# Reading the interface of a minibinder for an HK97 gp10 family protein

The surface this binder covers combines a helical stretch near the target's N-terminus with a neighboring strand and loops. The target is an HK97 gp10 family phage protein from unclassified Chloroflexota, possibly a single domain of it. All structures and binding outcomes here are computational predictions, not experimental measurements.

Target sequence: MSVTSADFQLHGRIENYREQLTEILAELDRLVREVMEQVNREKLEGKGKVLYEPLPPRWTLAWRAKGGRYEANLMAFAHGGALVIHGRTGLDRPFRNFASTLDRDRAAIEEEVLAQLATDVPFR

Starting binder, 68 residues: SEEELEEIVREFEEVMREYVQAGIIDEELKDKIIEEFFDELVNTGDPRRLRALLREHRRFLEEWRRQQ

Predicted starting complex, target first:
Amino acid sequence: MSVTSADFQLHGRIENYREQLTEILAELDRLVREVMEQVNREKLEGKGKVLYEPLPPRWTLAWRAKGGRYEANLMAFAHGGALVIHGRTGLDRPFRNFASTLDRDRAAIEEEVLAQLATDVPFR
Amino acid sequence: SEEELEEIVREFEEVMREYVQAGIIDEELKDKIIEEFFDELVNTGDPRRLRALLREHRRFLEEWRRQQ
Repeated sequence: MSVTSADFQLHGRIENYREQLTEILAELDRLVREVMEQVNREKLEGKGKVLYEPLPPRWTLAWRAKGGRYEANLMAFAHGGALVIHGRTGLDRPFRNFASTLDRDRAAIEEEVLAQLATDVPFR
Repeated sequence: SEEELEEIVREFEEVMREYVQAGIIDEELKDKIIEEFFDELVNTGDPRRLRALLREHRRFLEEWRRQQ
């Protein structure tokens, strides 16, 4: 009986961690897509495409311009109960889906995406 | 495949049951092992890497059993 109780508690603990990480990823995905779609509308006249690929989680805003295809991208890595967002212009930020940080989370993501657009195709 | 990954998750749960039954890990280490496995699942989802993690755990458990 104690082994059965320990098995139940173990299963629940594993499922809880998996569910928490899945939820954090889903919320980050929604946030990043919202930001990339906003930038697509405001800076690319809606001509870009927002793509998601797992393993690791990564988001791409891709568009065509003179010179070929261009991308802005973000990656996230699961670590210690968070998704650590990484961007090539300096973003390195844990995301835990806290309401108290959501405005700053969004602003940091938007800043990184805009900075990447500036490095590949200068804004005017 | 998703089916293969779910099979590996079930195998991971069995490894964790063996650790608990053996009484050789505390709660902090249990959490760390769970985190390591699922962080790897999200980051790579590579069945070969996940099975390699399980093999190392099973190797450790087998050695511990031989010493008892």

The binder's first helix lies against target L10, H11, I14 and R18. Its second runs from target R13 past Y17 to the strand residues F77 and A78. Each step makes one change to the working design, the best so far, and is judged against it.

## Step 1: N43I

Q: Binder N43, in helix 2, meets the target's strand. What does isoleucine do here?

A: N43I is strongly disfavored by the calculation. Asparagine rests against target F77 and A78 and hydrogen-bonds to the A78 backbone. Isoleucine's side chain cannot make that bond, and its branched shape may fit poorly. The variant has no reliable pose, so this explanation is tentative.

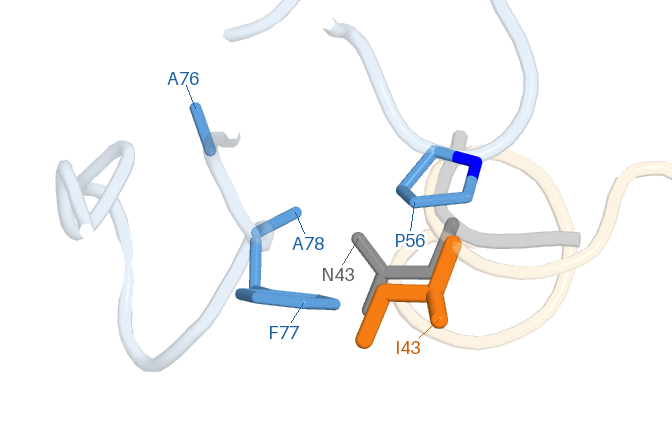
N43I laid onto the earlier design's pose, with the old side chain gray, the new one orange, and target P56, A76, F77 and A78 blue. Here and below, any dashes link polar atoms that lie close in one sampled model; the text counts only contacts that most of the models share.

## Step 2: D39Y

Q: How does tyrosine compare with binder D39, one turn earlier in helix 2?

A: Computed binding goes down sharply with D39Y. Aspartate hydrogen-bonds to target Y17 and the G80 backbone while touching A78. No trustworthy placement emerges with tyrosine, whose ring is probably too large for a site suited to a short hydrogen-bond acceptor.

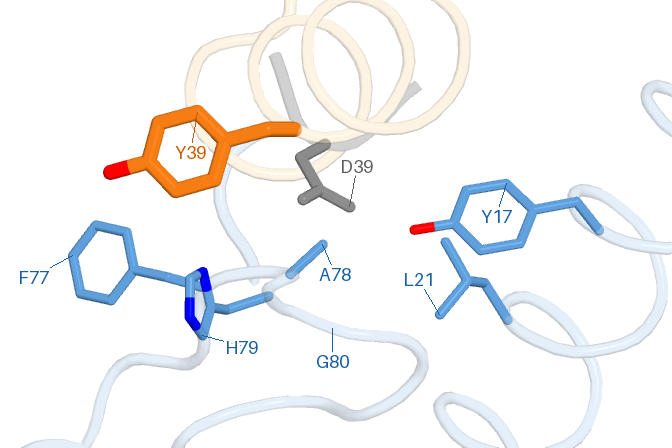
D39Y with target Y17, L21, F77, A78, H79 and G80.

## Step 3: V20Y

Q: What happens when binder V20, in helix 1, becomes tyrosine?

A: The predicted effect of V20Y is large and negative. Valine only grazes target A6 and L10, whereas tyrosine settles against L10. The contacts do not explain the loss, but they show that added packing need not improve a design.

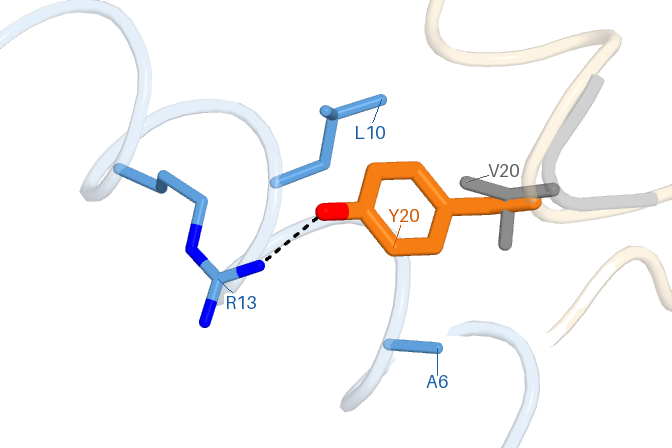
V20Y with target A6, L10 and R13.

## Step 4: M16G

Q: What follows from replacing binder M16, in helix 1, with glycine?

A: M16G sends computed binding far down. Methionine covers target L10 and I14, while glycine merely brushes F8. Binder E13 also loses its packing against I14, and binder R17 its contact with L10. Removing the side chain likely uncovers a hydrophobic patch, and glycine may loosen the helix too.

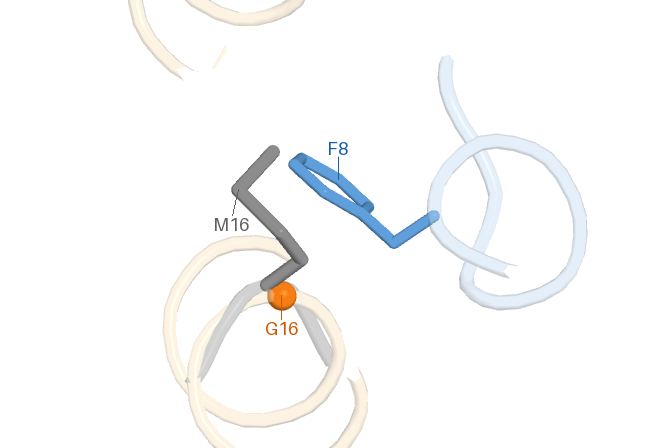
M16G near target F8, with the old binder laid onto the new pose.

## Step 5: D39M

Q: How does methionine fare in place of binder D39?

A: The calculation heavily disfavors D39M. As with tyrosine, the binder's placement becomes uncertain. Methionine is flexible but cannot reproduce aspartate's hydrogen bonds to target Y17 and G80. Both replacements are larger and uncharged, suggesting that a compact carboxylate suits this spot.

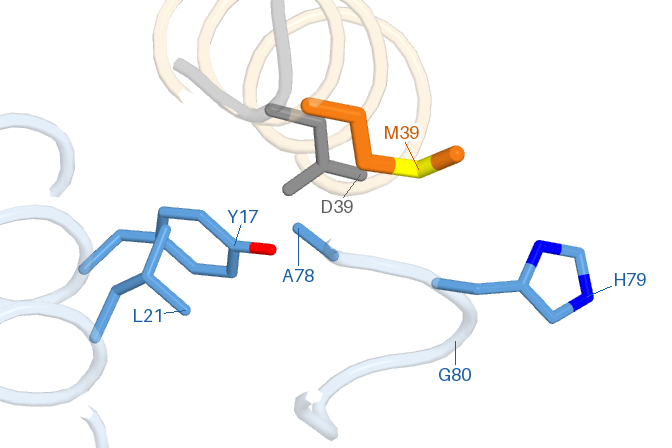
D39M with target Y17, L21, A78, H79 and G80.

## Step 6: E35R

Q: Binder E35, in helix 2, lies against target Y17. What does arginine do there?

A: E35R has a negative predicted effect. Arginine keeps the Y17 contact, so packing offers no clear explanation. The lost negative charge may matter, since the target's helix carries the basic residues R13 and R18, although E35 forms no salt bridge with either.

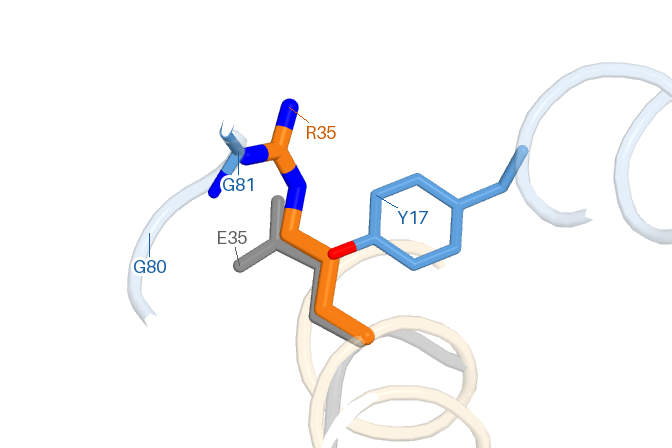
E35R with target Y17, G80 and G81.

## Step 7: N43S

Q: What is the effect of serine at binder position 43?

A: Computed binding falls steeply with N43S. Serine retains the hydrogen bond to the target's A78 backbone and the contact with F77, but no longer packs against A78. Farther away, binder E13 loses its hydrogen bond to target H11, and both E13 and M16 lose packing against target I14. The backbone bond alone appears insufficient without asparagine's fit.

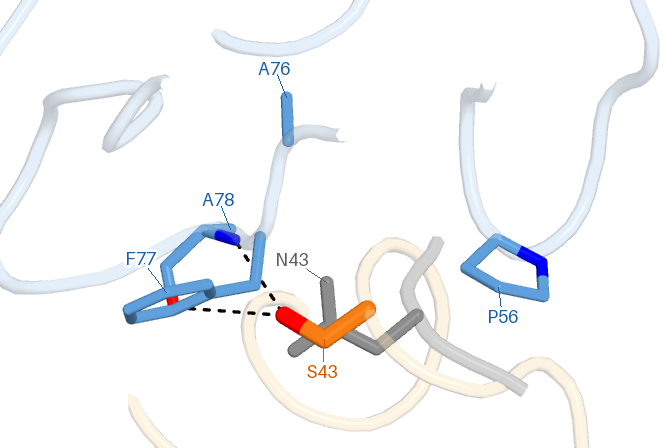
N43S with target P56, A76, F77 and A78.

## Step 8: E13K

Q: What happens when the charge of binder E13, in helix 1, is reversed with lysine?

A: E13K is favored by the calculation and joins the working design. Glutamate hydrogen-bonds to target H11 and leans on H11 and I14. Lysine gives up H11, keeps I14 and forms a salt bridge with target E15. That charge pairing plausibly outweighs the losses, which include binder R17's contact with target L10.

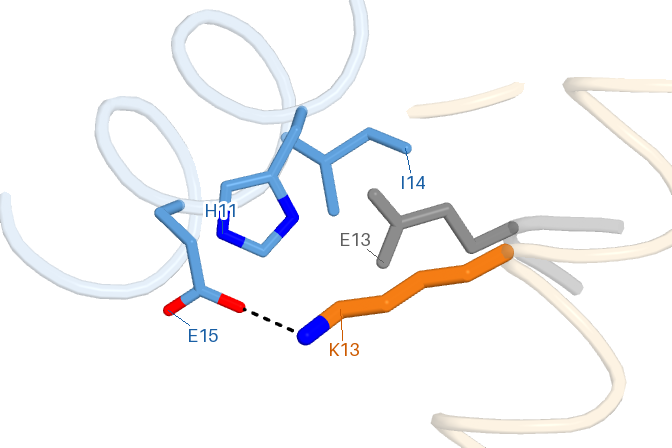
E13K with target H11, I14 and E15.

## Step 9: E35K

Q: With K13 in place, how does lysine fare at binder position 35?

A: The predicted effect of E35K is strongly negative. Lysine keeps target Y17 and reaches G80, and binder D39 gains contact with target H79. However, a backbone hydrogen bond between binder E27 and target R13 disappears. As with arginine, removing the acid may be the underlying cost.

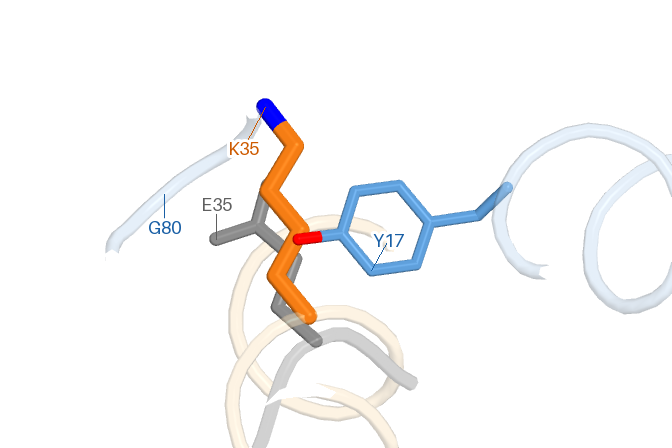
E35K with target Y17 and G80.

## Step 10: N43M

Q: What does methionine do in place of binder N43?

A: N43M lowers computed binding greatly. The variant finds no dependable pose, and its side chain cannot supply asparagine's hydrogen bond to the target's A78 backbone. Taken with isoleucine and serine, this suggests that the position needs both a polar group and the right size.

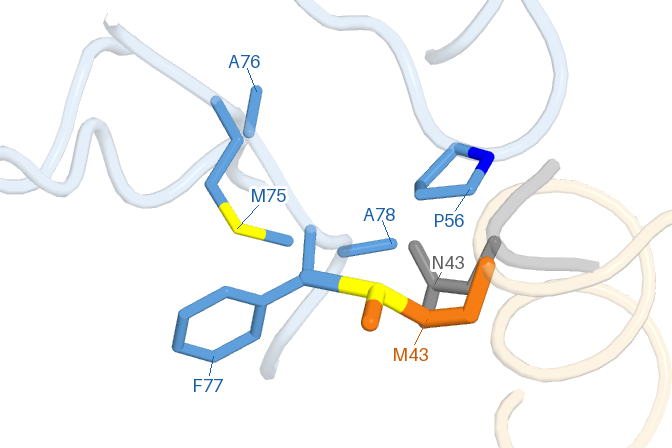
N43M with target P56, M75, A76, F77 and A78.

## Step 11: E6Q

Q: Binder E6 sits early in helix 1. What follows from making it glutamine?

A: The calculation disfavors E6Q by a wide margin. Glutamate forms a salt bridge with target R18, while glutamine, similar in shape but neutral, holds no lasting target contact. The missing charge pair is the likely cost in this version of the binder.

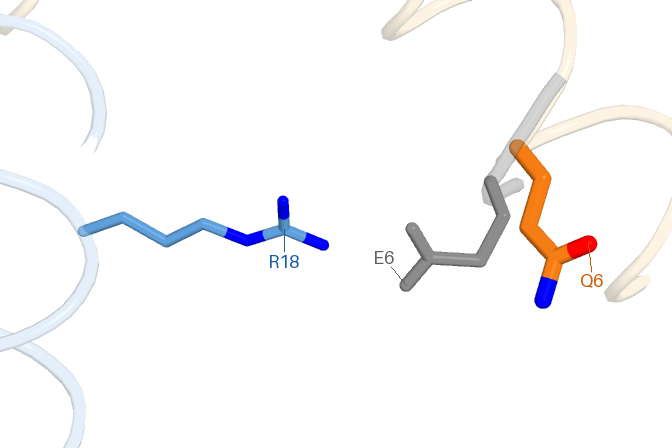
E6Q with target R18.

## Step 12: E35Y

Q: How does an aromatic ring, tyrosine, compare with binder E35?

A: Computed binding drops a long way with E35Y. Tyrosine touches target G80 as well as Y17, but the binder shifts. Binder E27 loses its backbone hydrogen bond with target R13, and binder K30 moves away from that arginine. Since neutral tyrosine also does poorly, added positive charge cannot be the whole story here. Every replacement tried removes the acid.

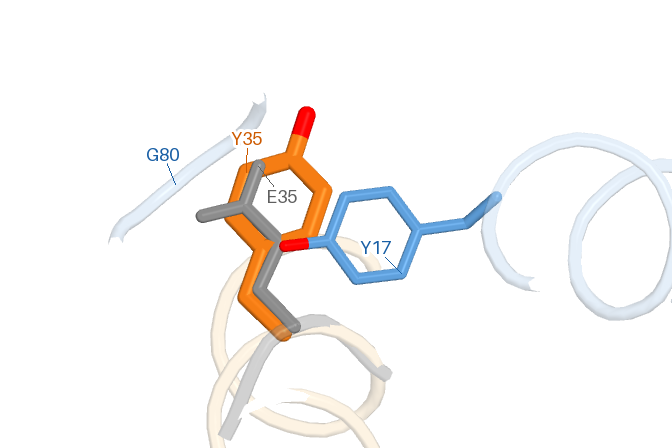
E35Y with target Y17 and G80.

## Step 13: V9W

Q: What happens when binder V9, in helix 1, becomes tryptophan?

A: V9W has a large negative predicted effect. Valine lightly touches target R18, while tryptophan lies against I14. Binder E6 loses its salt bridge to R18, and binder K13 loses both its I14 packing and its bridge to target E15. The bulky ring seems to displace useful neighbors.

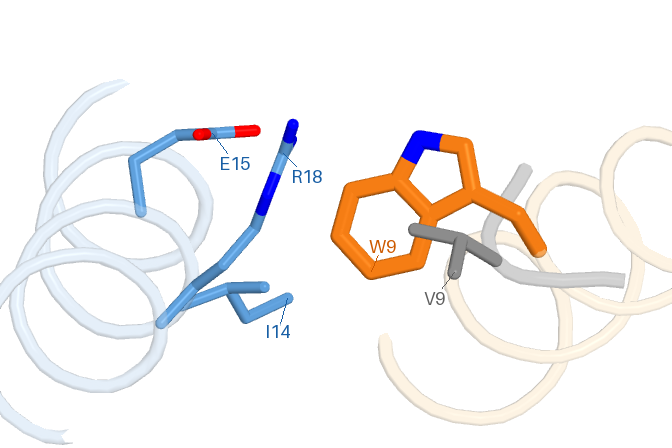
V9W with target I14, E15 and R18.

## Step 14: I34S

Q: What is the effect of serine in place of binder I34, in helix 2?

A: I34S is strongly disfavored by the calculation. Isoleucine nestles among target R13, I14 and Y17, whereas serine scarcely reaches I14 and Y17. A small polar side chain probably leaves this largely nonpolar surface underfilled.

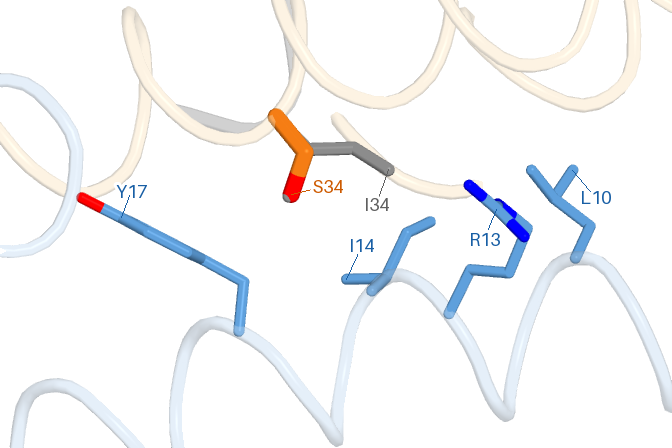
I34S with target L10, R13, I14 and Y17.

## Step 15: F38Y

Q: Binder F38, in helix 2, gains a hydroxyl by becoming tyrosine. What results?

A: Computed binding goes far down with F38Y. Both rings contact target I14, Y17 and R18, so the contacts leave the result unexplained. One possibility is that the hydroxyl crowds the site or is buried without a hydrogen-bond partner.

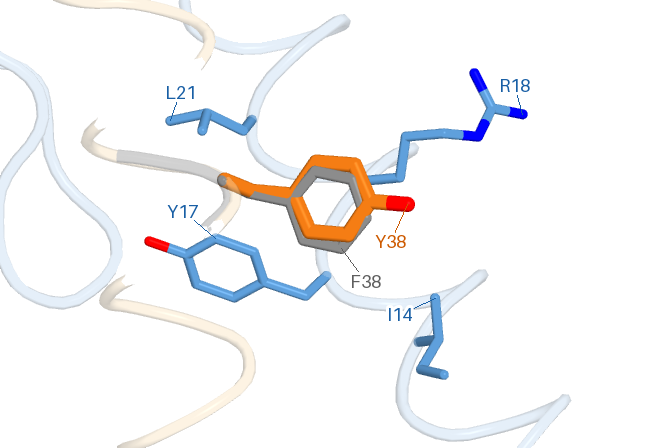
F38Y with target I14, Y17, R18 and L21.

## Step 16: K30L

Q: How does leucine compare with binder K30, in helix 2?

A: Computed binding goes up with K30L, and the change is carried forward. Lysine sits close to target R13, another positive charge. Leucine makes no persistent target contact, so relief of repulsion is a likely benefit. Binder V20 now packs against target A6 and D7, and binder I25 against S2. These gains may also help offset the loss of binder E27's salt bridge and backbone hydrogen bond with R13.

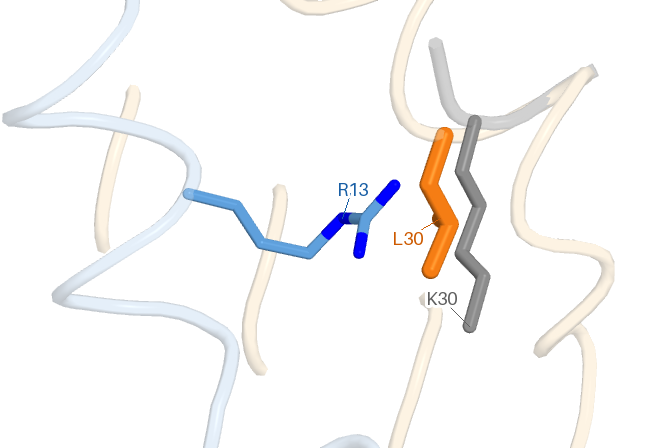
K30L with target R13.

## Step 17: E6Q

Q: With L30 in the working design, what does glutamine do at binder position 6?

A: The predicted effect of E6Q is now roughly neutral, and E6 stays. The salt bridge to target R18 again vanishes with nothing replacing it, yet the large penalty of step 11 does not recur. The backgrounds differ only by K30L, so the bridge's value may depend on the rest of the interface. The local contacts do not explain the difference.

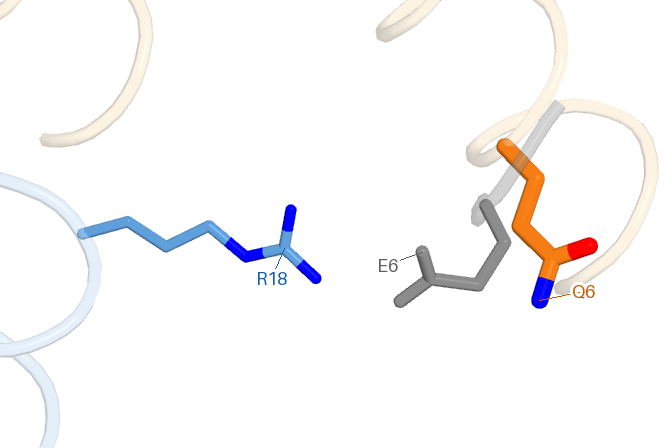
E6Q with target R18.

## The resulting design

The best design carries E13K and K30L. The calculation favors it strongly over the start and is confident in its interface.

Final binder: SEEELEEIVREFKEVMREYVQAGIIDEELLDKIIEEFFDELVNTGDPRRLRALLREHRRFLEEWRRQQ

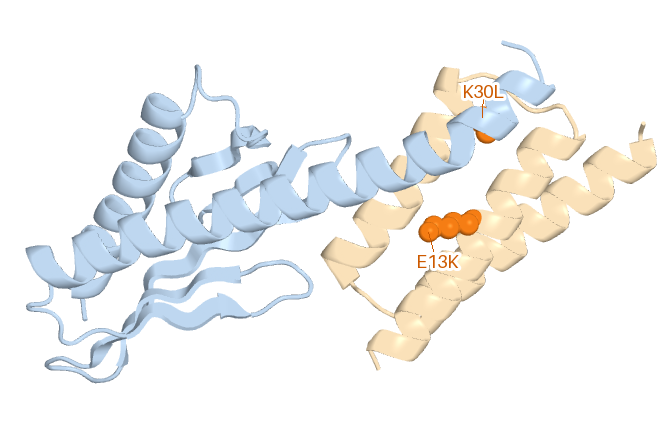
The whole final complex, with the target pale blue, the binder pale orange, and side chains that differ from the start as orange spheres.

## What this target wants from a binder

The predictions favor a closely fitted hydrophobic center, with binder M16, I34 and F38 covering target L10, I14 and Y17. Glycine at 16, serine at 34 and even tyrosine at 38 are strongly disfavored. Binder V42 extends the packing to target L21, P57 and A78, though it is untested.

By the target's strand and the adjoining loop, the predictions favor compact polar side chains: binder D39 bonding to target Y17 and the G80 backbone, and binder N43 to the A78 backbone. Larger or nonpolar replacements are best avoided, and serine at 43 appears too small.

Around this center, they favor matching charges: lysine at binder position 13 opposite target E15, and neutral leucine instead of lysine at 30, near target R13. Binder D31, also untested, pairs with that arginine. Binder E6 pairs with target R18, though its computed value depends on the background. Glutamate remains preferred at 35, for uncertain reasons.

Finally, the predictions favor keeping valine at binder positions 9 and 20, where large aromatic rings add contact but sharply lower computed binding.